The target was the ubiquitin Mut7-C domain-containing protein from unclassified Elusimicrobiota.

Target sequence: MAGAPFQCTVVAHANLRHYLPGAEERTRQAAEGPLTVRALRERLGIPESEVMLSVVDGESVRPDRIIEGDCTVEFFPTLSGG

Starting nanobody (VHH), numbered sequentially rather than by an antibody scheme: QVQLQESGGGLVQAGESLRLSCAASGGTSNIFFMGWFRQAPGKEREFVASILVRDGSTYAMDFVKGRFTISRDNSKNTLYLQMNSLKPEDTAVYYCAAFVPRRDSGDLLGRLYWGQGTQVTVSS

The predicted pose of the binder on its target:
């Protein structure tokens, strides 16, 4: 099912930024159509075990949430100091 | 539902200290974590430090490690950021954030709330 192309801003908080290009906290990701938050995370190489929250436009979501248009997706790591 | 109010910002000289406060009110019994973020002029907002409410464990970015300490007073529902050895590059609006799940479970479905921010300006 092809939707219209769109752009996501991905924010990888704290230590997750190291998975993004240049270890930048933010990256823009083009999508050719709908994809899950899980698929977006996997595209960026962020391990599932290191993400505590996935937030889309201020609201936390499950990994199978489908993204269908421009948005901001934020990944938060497990925030315990260990 | 949750309201956050930051205070304690101001103008200081490099090397001095400030302590930021964030008072939480409203439906605060269910806060899962709180944290501090900052936005310097012309830059995007970035994560600084966080604390888990249940066990008090903290995390801070390397660029503030050893200088900033996050803490929380559970009885007052107040989050603090002690900022020591301040540098001009610490100049930013500092924001408090809280994550509040809709259900007290492992799903962590909920909402992230933000305060209005408090300005910290560090002159050289």

All structures and outcomes described here were computed, not measured, with each design judged at its predicted interface.

## Step 1: R102Y

In the binder's CDR3 loop, R102 formed a salt bridge with target E59. With R102Y, the design was predicted to bind better and became the parent, the design on which further replacements were made. Tyrosine both hydrogen-bonded to target E59 and lay against it, so the added packing probably outweighed the lost charge pair.

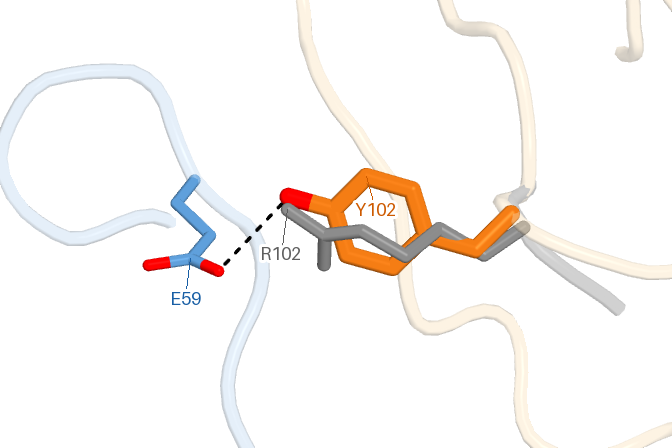
R102Y beside target E59, with the old side chain in gray, the new one in orange and the target in blue. The close-ups each come from a single predicted structure, whose polar contacts are dashed; the description keeps to bonds found in a majority of the models.

## Step 2: L52I, Y59T, F99M

In CDR2, L52 rested on target L79 and Y59 on target A14, while F99 in CDR3 met target L53 and S60. The triple replacement greatly underperformed the parent in silico and was dropped. The binder sat differently: I52 only grazed target A14 and L79, T59 met target H13 and E25 and hydrogen-bonded to the A14 backbone, and M99 lay on target L53 and F76. Losing two aromatic rings may have loosened the fit, but no single replacement could be blamed.

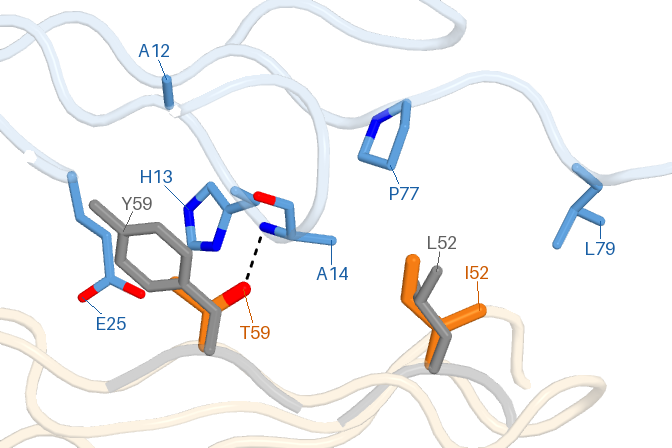
Y59T and L52I near target H13, A14, E25 and L79, with the old binder laid onto the new pose.

## Step 3: F32Y, L109F, R111K

F32 in CDR1 touched target M52. In CDR3, L109 lay against target V61 and R62, and R111 brushed target G58. Replacing all three gave much weaker predicted binding, and the parent stayed. The variant could not be placed reliably, leaving crowding by the larger aromatic side chains as only a guess.

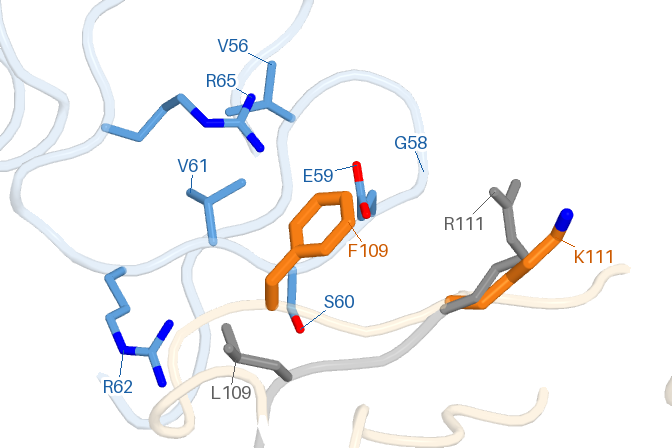
L109F and R111K near target G58, V61 and R62, overlaid on the parent's pose.

## Step 4: L52P, S57V, L108V

L52 contacted target L79, and its CDR2 neighbour S57 skimmed target L79 to G81. L108 in CDR3 leaned on target L53 and made a backbone hydrogen bond to target S60. This variant was far inferior by the score and was discarded. No dependable binding arrangement emerged. Proline, which lacks a backbone NH, might have distorted CDR2, although its effect was not isolated.

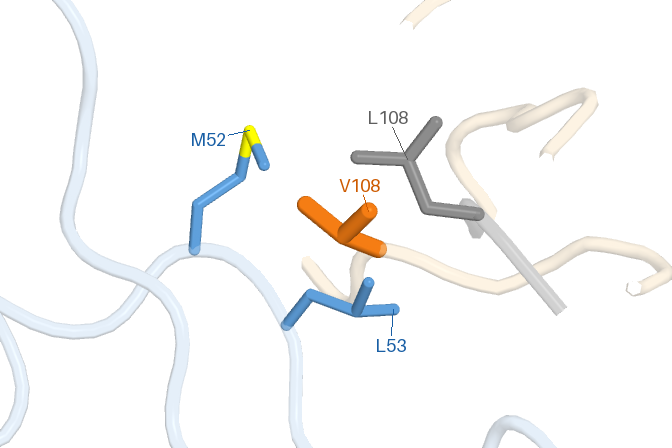
L108V with target M52 and L53.

## Step 5: R103S

R103 in CDR3 had no lasting contact with the target. R103S outperformed the parent in silico and was carried forward. Serine found no steady partner either, so the contacts did not explain the gain.

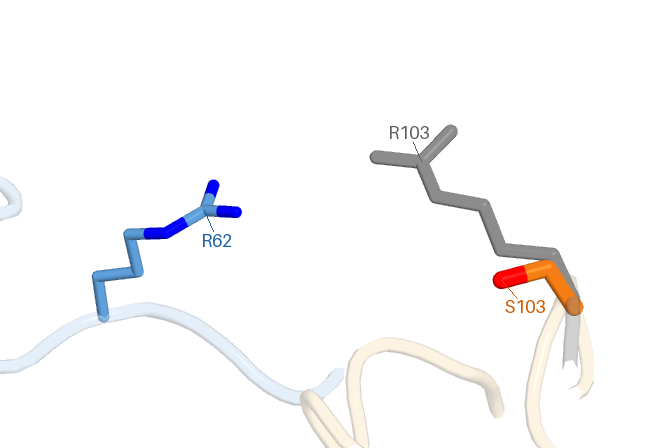
R103S with target R62.

## Step 6: L112Y

L112 in CDR3 paired its backbone with that of target G58 and set its side chain against target F76. Predicted binding was far worse with tyrosine, so leucine stayed. The complex could not be modelled with confidence. A long, rigid ring may not have fitted where the backbone pairing held the loop close.

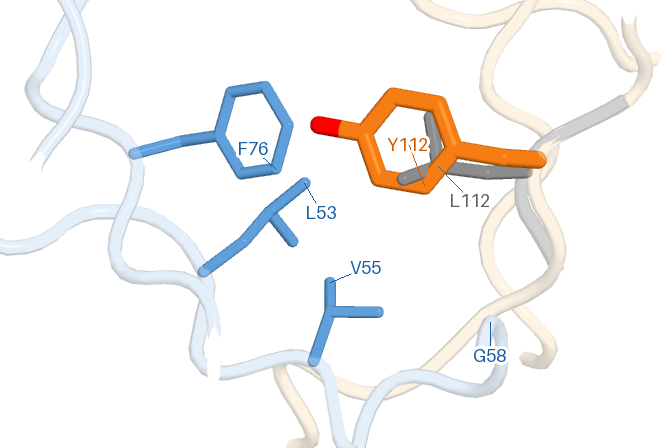
L112Y near target L53, V55, G58 and F76, overlaid on the parent's pose.

## Step 7: L109N

This replacement put a small polar amide where leucine had covered target V61 and R62. It was predicted to bind much more weakly and was not kept. N109 only brushed target S60, while Y102 lost its packing on target E59 and L108 its packing on target L53. In this parent, the change seemed to loosen the surrounding loop.

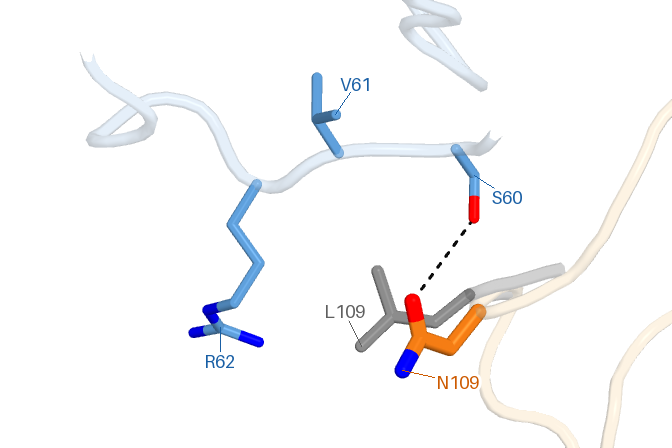
L109N with target S60, V61 and R62.

## Step 8: Y102R, G106D, D107Q

Within CDR3, Y102 hydrogen-bonded to and lay against target E59, G106 had no steady partner, and D107 formed a salt bridge with target R62. The combination underperformed in silico, leaving the parent unchanged. R102 regained its bridge to target E59, Q107 made no lasting contact, and D106 took over the bridge to target R62. Undoing step 1 may have contributed, as may moving the negative charge.

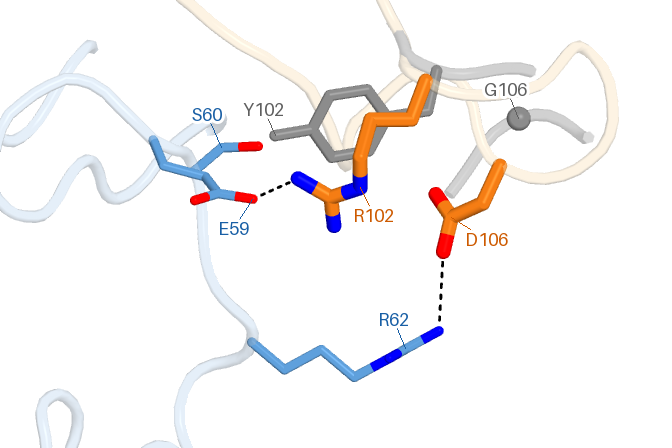
Y102R and G106D with target E59, S60 and R62.

## Step 9: D107Q

Here D107, the partner of target R62, was replaced alone. The result was far inferior by the score and was set aside. Neutral glutamine held no steady contact, suggesting that this loop benefited from an acidic residue. The milder loss in step 8 could have reflected partial compensation by D106.

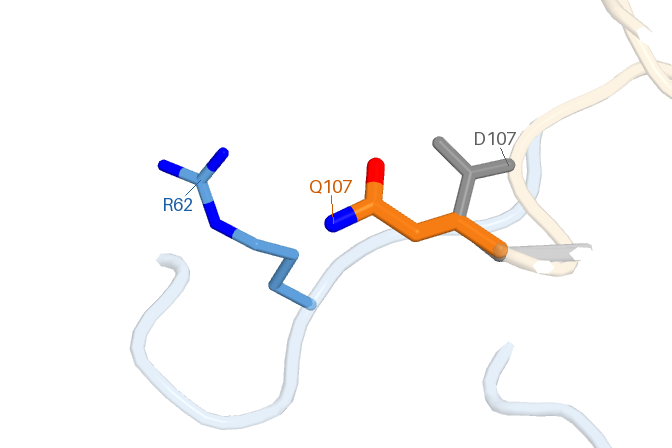
D107Q with target R62.

## Step 10: F99Y

F99Y added a hydroxyl to the ring lying on target L53 and S60. The variant was predicted to bind far worse, and phenylalanine remained. Y99 kept both contacts and gained a hydrogen bond to target S60, but L52 lost touch with target S80. Stripping water from the hydroxyl may have cost more than the new bond returned.

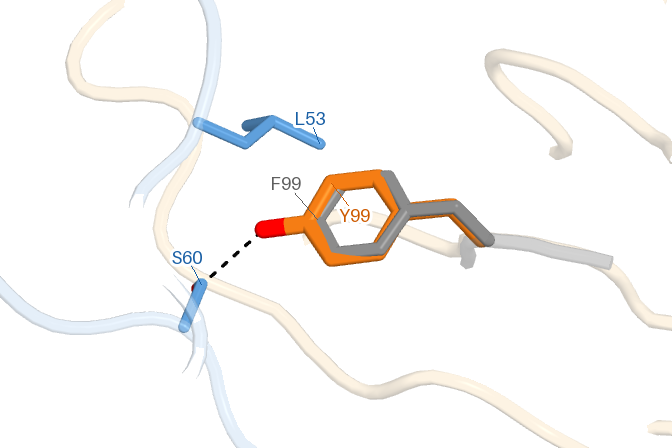
F99Y with target L53 and S60.

## Step 11: P101A

P101 in CDR3 had no persistent target contact. With alanine the design performed about the same in silico, and the parent was retained. A101 also stayed clear of the target, and F37 in the framework lost its contact with target F76. Neither that contact nor the rigidity of proline appeared essential.

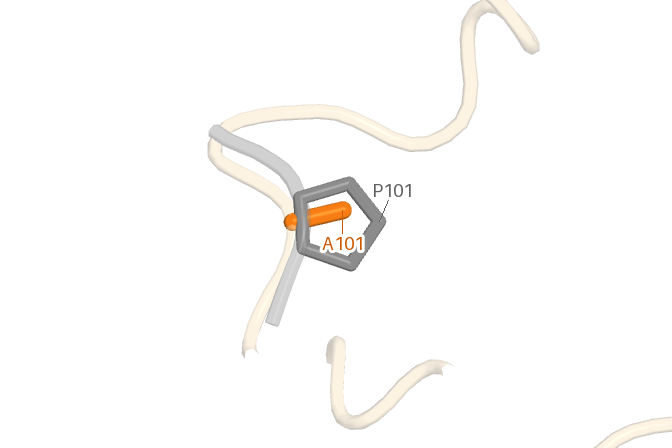
P101A, with no target residue near enough to be drawn.

## Step 12: F33V

F33 in CDR1 spanned a hydrophobic patch formed by target M52, L53, F76 and L79. Shrinking it to valine weakened predicted binding sharply, and the replacement was rejected. V33 only grazed target M52 and L79. Farther away, R45 and F47 lost backbone hydrogen bonds to target R26 and E25, and Y59 left target A14. The ring probably helped seat the whole binder.

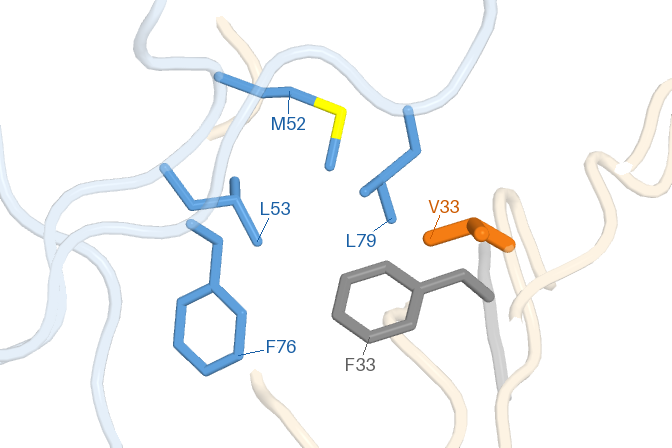
F33V with target M52, L53, F76 and L79.

## Step 13: L109E

L109E placed a negative charge where leucine met target V61 and R62. It underperformed by a wide margin in silico and was dropped. Glutamate preserved the packing and added a salt bridge to target R62, yet F47 and G110 each lost a backbone hydrogen bond, to target E25 and S60 respectively. The new charge pair may have pulled the binder out of alignment.

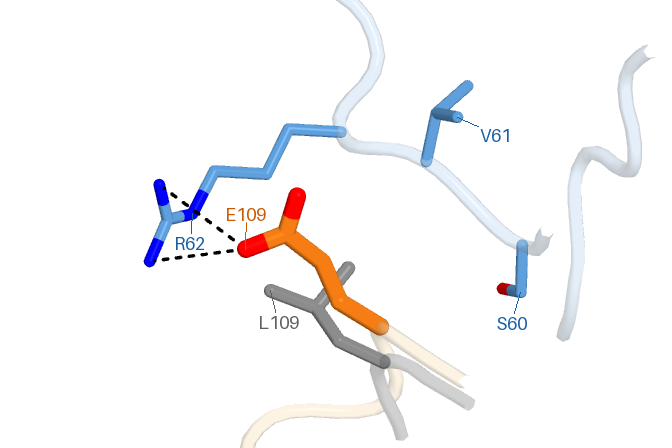
L109E with target S60, V61 and R62.

## Step 14: P101A, G106D, L109N

Three previously tried replacements came together. Of the old residues, only L109 had steady contacts, with target V61 and R62. The combination was predicted to bind more tightly and became the parent.

A101 and D106 had no lasting partners, and N109 merely skimmed target S60. L112 gained packing on target G58, while F37 and Y102 lost theirs on target F76 and E59, and D107 lost its bridge to target R62. These contacts did not readily explain the gain. Since L109N alone had been very costly and P101A neutral, the three may have acted jointly on the shape of the loop.

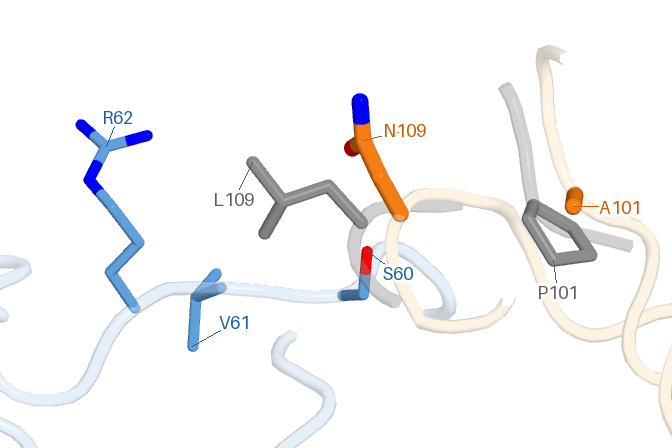
L109N and P101A with target S60, V61 and R62.

## Step 15: L112R

L112 now lay against target G58 and F76, with its backbone bond intact. Arginine made the design far inferior by the score and was not adopted. No reliable pose was found. As with tyrosine, a longer and more polar side chain probably suited this compact hydrophobic site poorly.

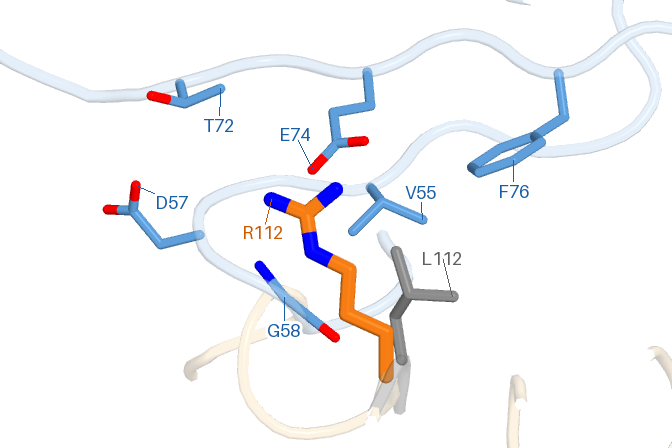
L112R near target D57, G58, E74 and F76, overlaid on the parent's pose.

## Step 16: S50I

S50 in CDR2 made only glancing contact with target L79. The isoleucine variant was predicted to bind much worse, so serine stayed. I50 did press against target L79, but F33 lost that same contact, F32 left target M52, and framework E46 lost a salt bridge to target R17. The added bulk seemed to displace CDR1.

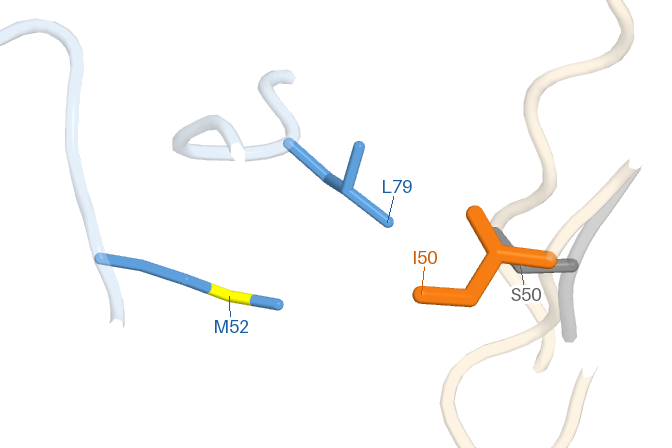
S50I with target M52 and L79.

## Step 17: F32Y, F33W, S57G

F32 touched target M52, F33 covered target M52, L53, F76 and L79, and S57 rested on target S80. In silico, this set of replacements underperformed heavily and was abandoned. The binder's placement became uncertain. Larger rings may have overfilled the patch, but their effects could not be separated from each other or from that of glycine.

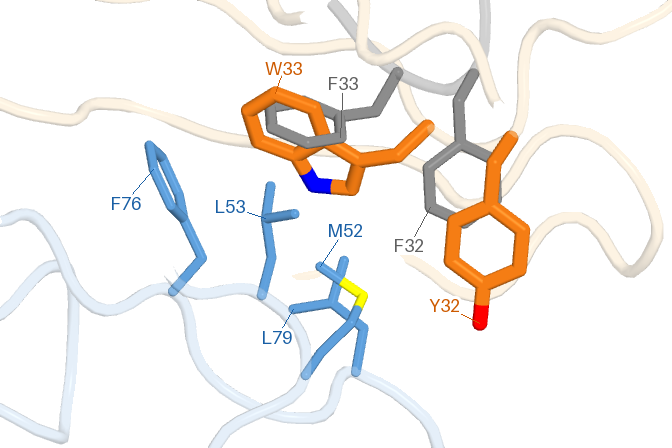
F33W and F32Y with target M52, L53, F76 and L79.

## Step 18: L112I

L112I exchanged the leucine on target G58 and F76 for its isomer. Binding was predicted to be weaker, and the parent stood. I112 kept the backbone bond and the contact with target F76 but leaned on target V55 instead of G58, while Y102 regained packing on target E59. Matching size and hydrophobicity probably made this loss milder than with tyrosine or arginine, though branching still seemed to matter.

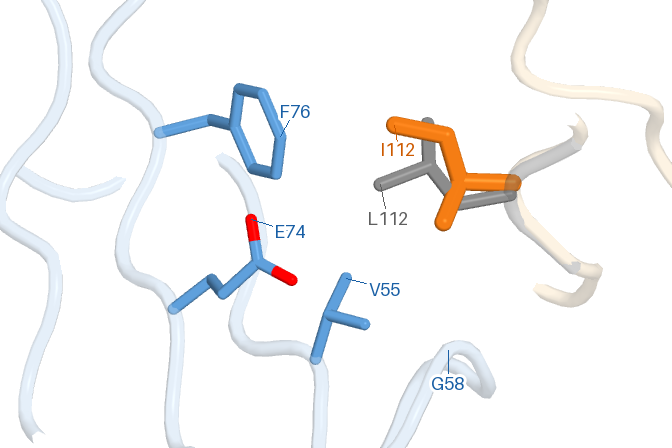
L112I with target V55, G58, E74 and F76.

## Step 19: F99Y

F99, still against target L53 and S60, was replaced by tyrosine in the newer parent. Once again the variant was predicted to bind far more weakly and was not kept. Y99 retained the packing and hydrogen-bonded to target S60, and Y102 settled against target E59. However, L108 lost packing on target M52 and L112 on target G58. The same outcome in two parents suggested that the hydroxyl itself was poorly accommodated.

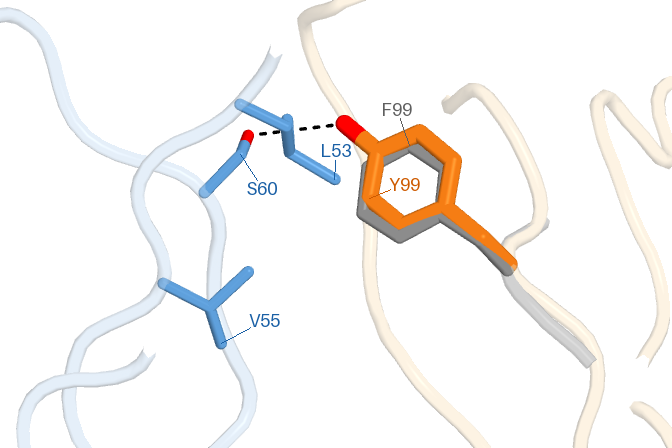
F99Y with target L53, V55 and S60.

## The final design

The best design came from step 14 and carried P101A, R102Y, R103S, G106D and L109N, all in CDR3. It was predicted to bind far better than the start, with a confidently modelled interface.

Final sequence: QVQLQESGGGLVQAGESLRLSCAASGGTSNIFFMGWFRQAPGKEREFVASILVRDGSTYAMDFVKGRFTISRDNSKNTLYLQMNSLKPEDTAVYYCAAFVAYSDSDDLNGRLYWGQGTQVTVSS

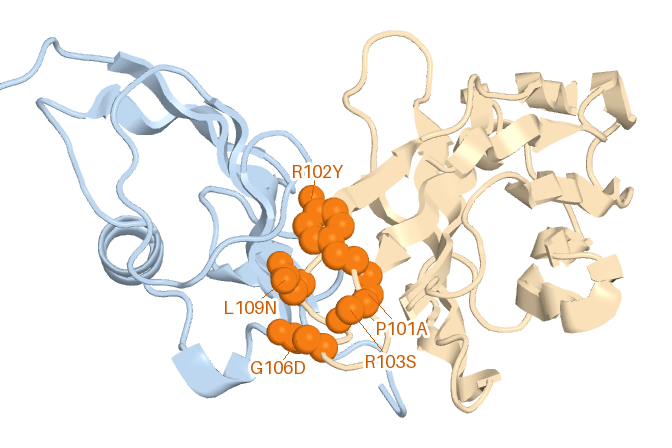
The final complex, with the target in pale blue, the binder in pale orange and side chains that differ from the start as orange spheres.

## What the predictions favored

The predictions favored closely fitted hydrophobic side chains over target M52, L53, F76 and L79: phenylalanine at binder positions 33 and 99 and leucine at 112, supported by F32 and L52. Backbone hydrogen bonds tied binder L108 and G110 to target S60, and binder L112 to target G58. Framework residues, never varied here, held the region around target H13, A14, R17, E25 and R26.

The room for improvement lay in CDR3, where tyrosine at 102, facing target E59, and serine at 103 were each preferred to arginine. Aspartate at 107 fared better than glutamine, although its salt bridge was absent from the final model. Asparagine at 109 was favored only together with A101 and D106.

The predictions argued against shrinking binder F33, adding a hydroxyl to F99, putting a bulky residue at 50, or enlarging or rebranching L112. They also disfavored replacements that gained one hydrogen bond or salt bridge while disturbing established contacts, as F99Y and L109E did.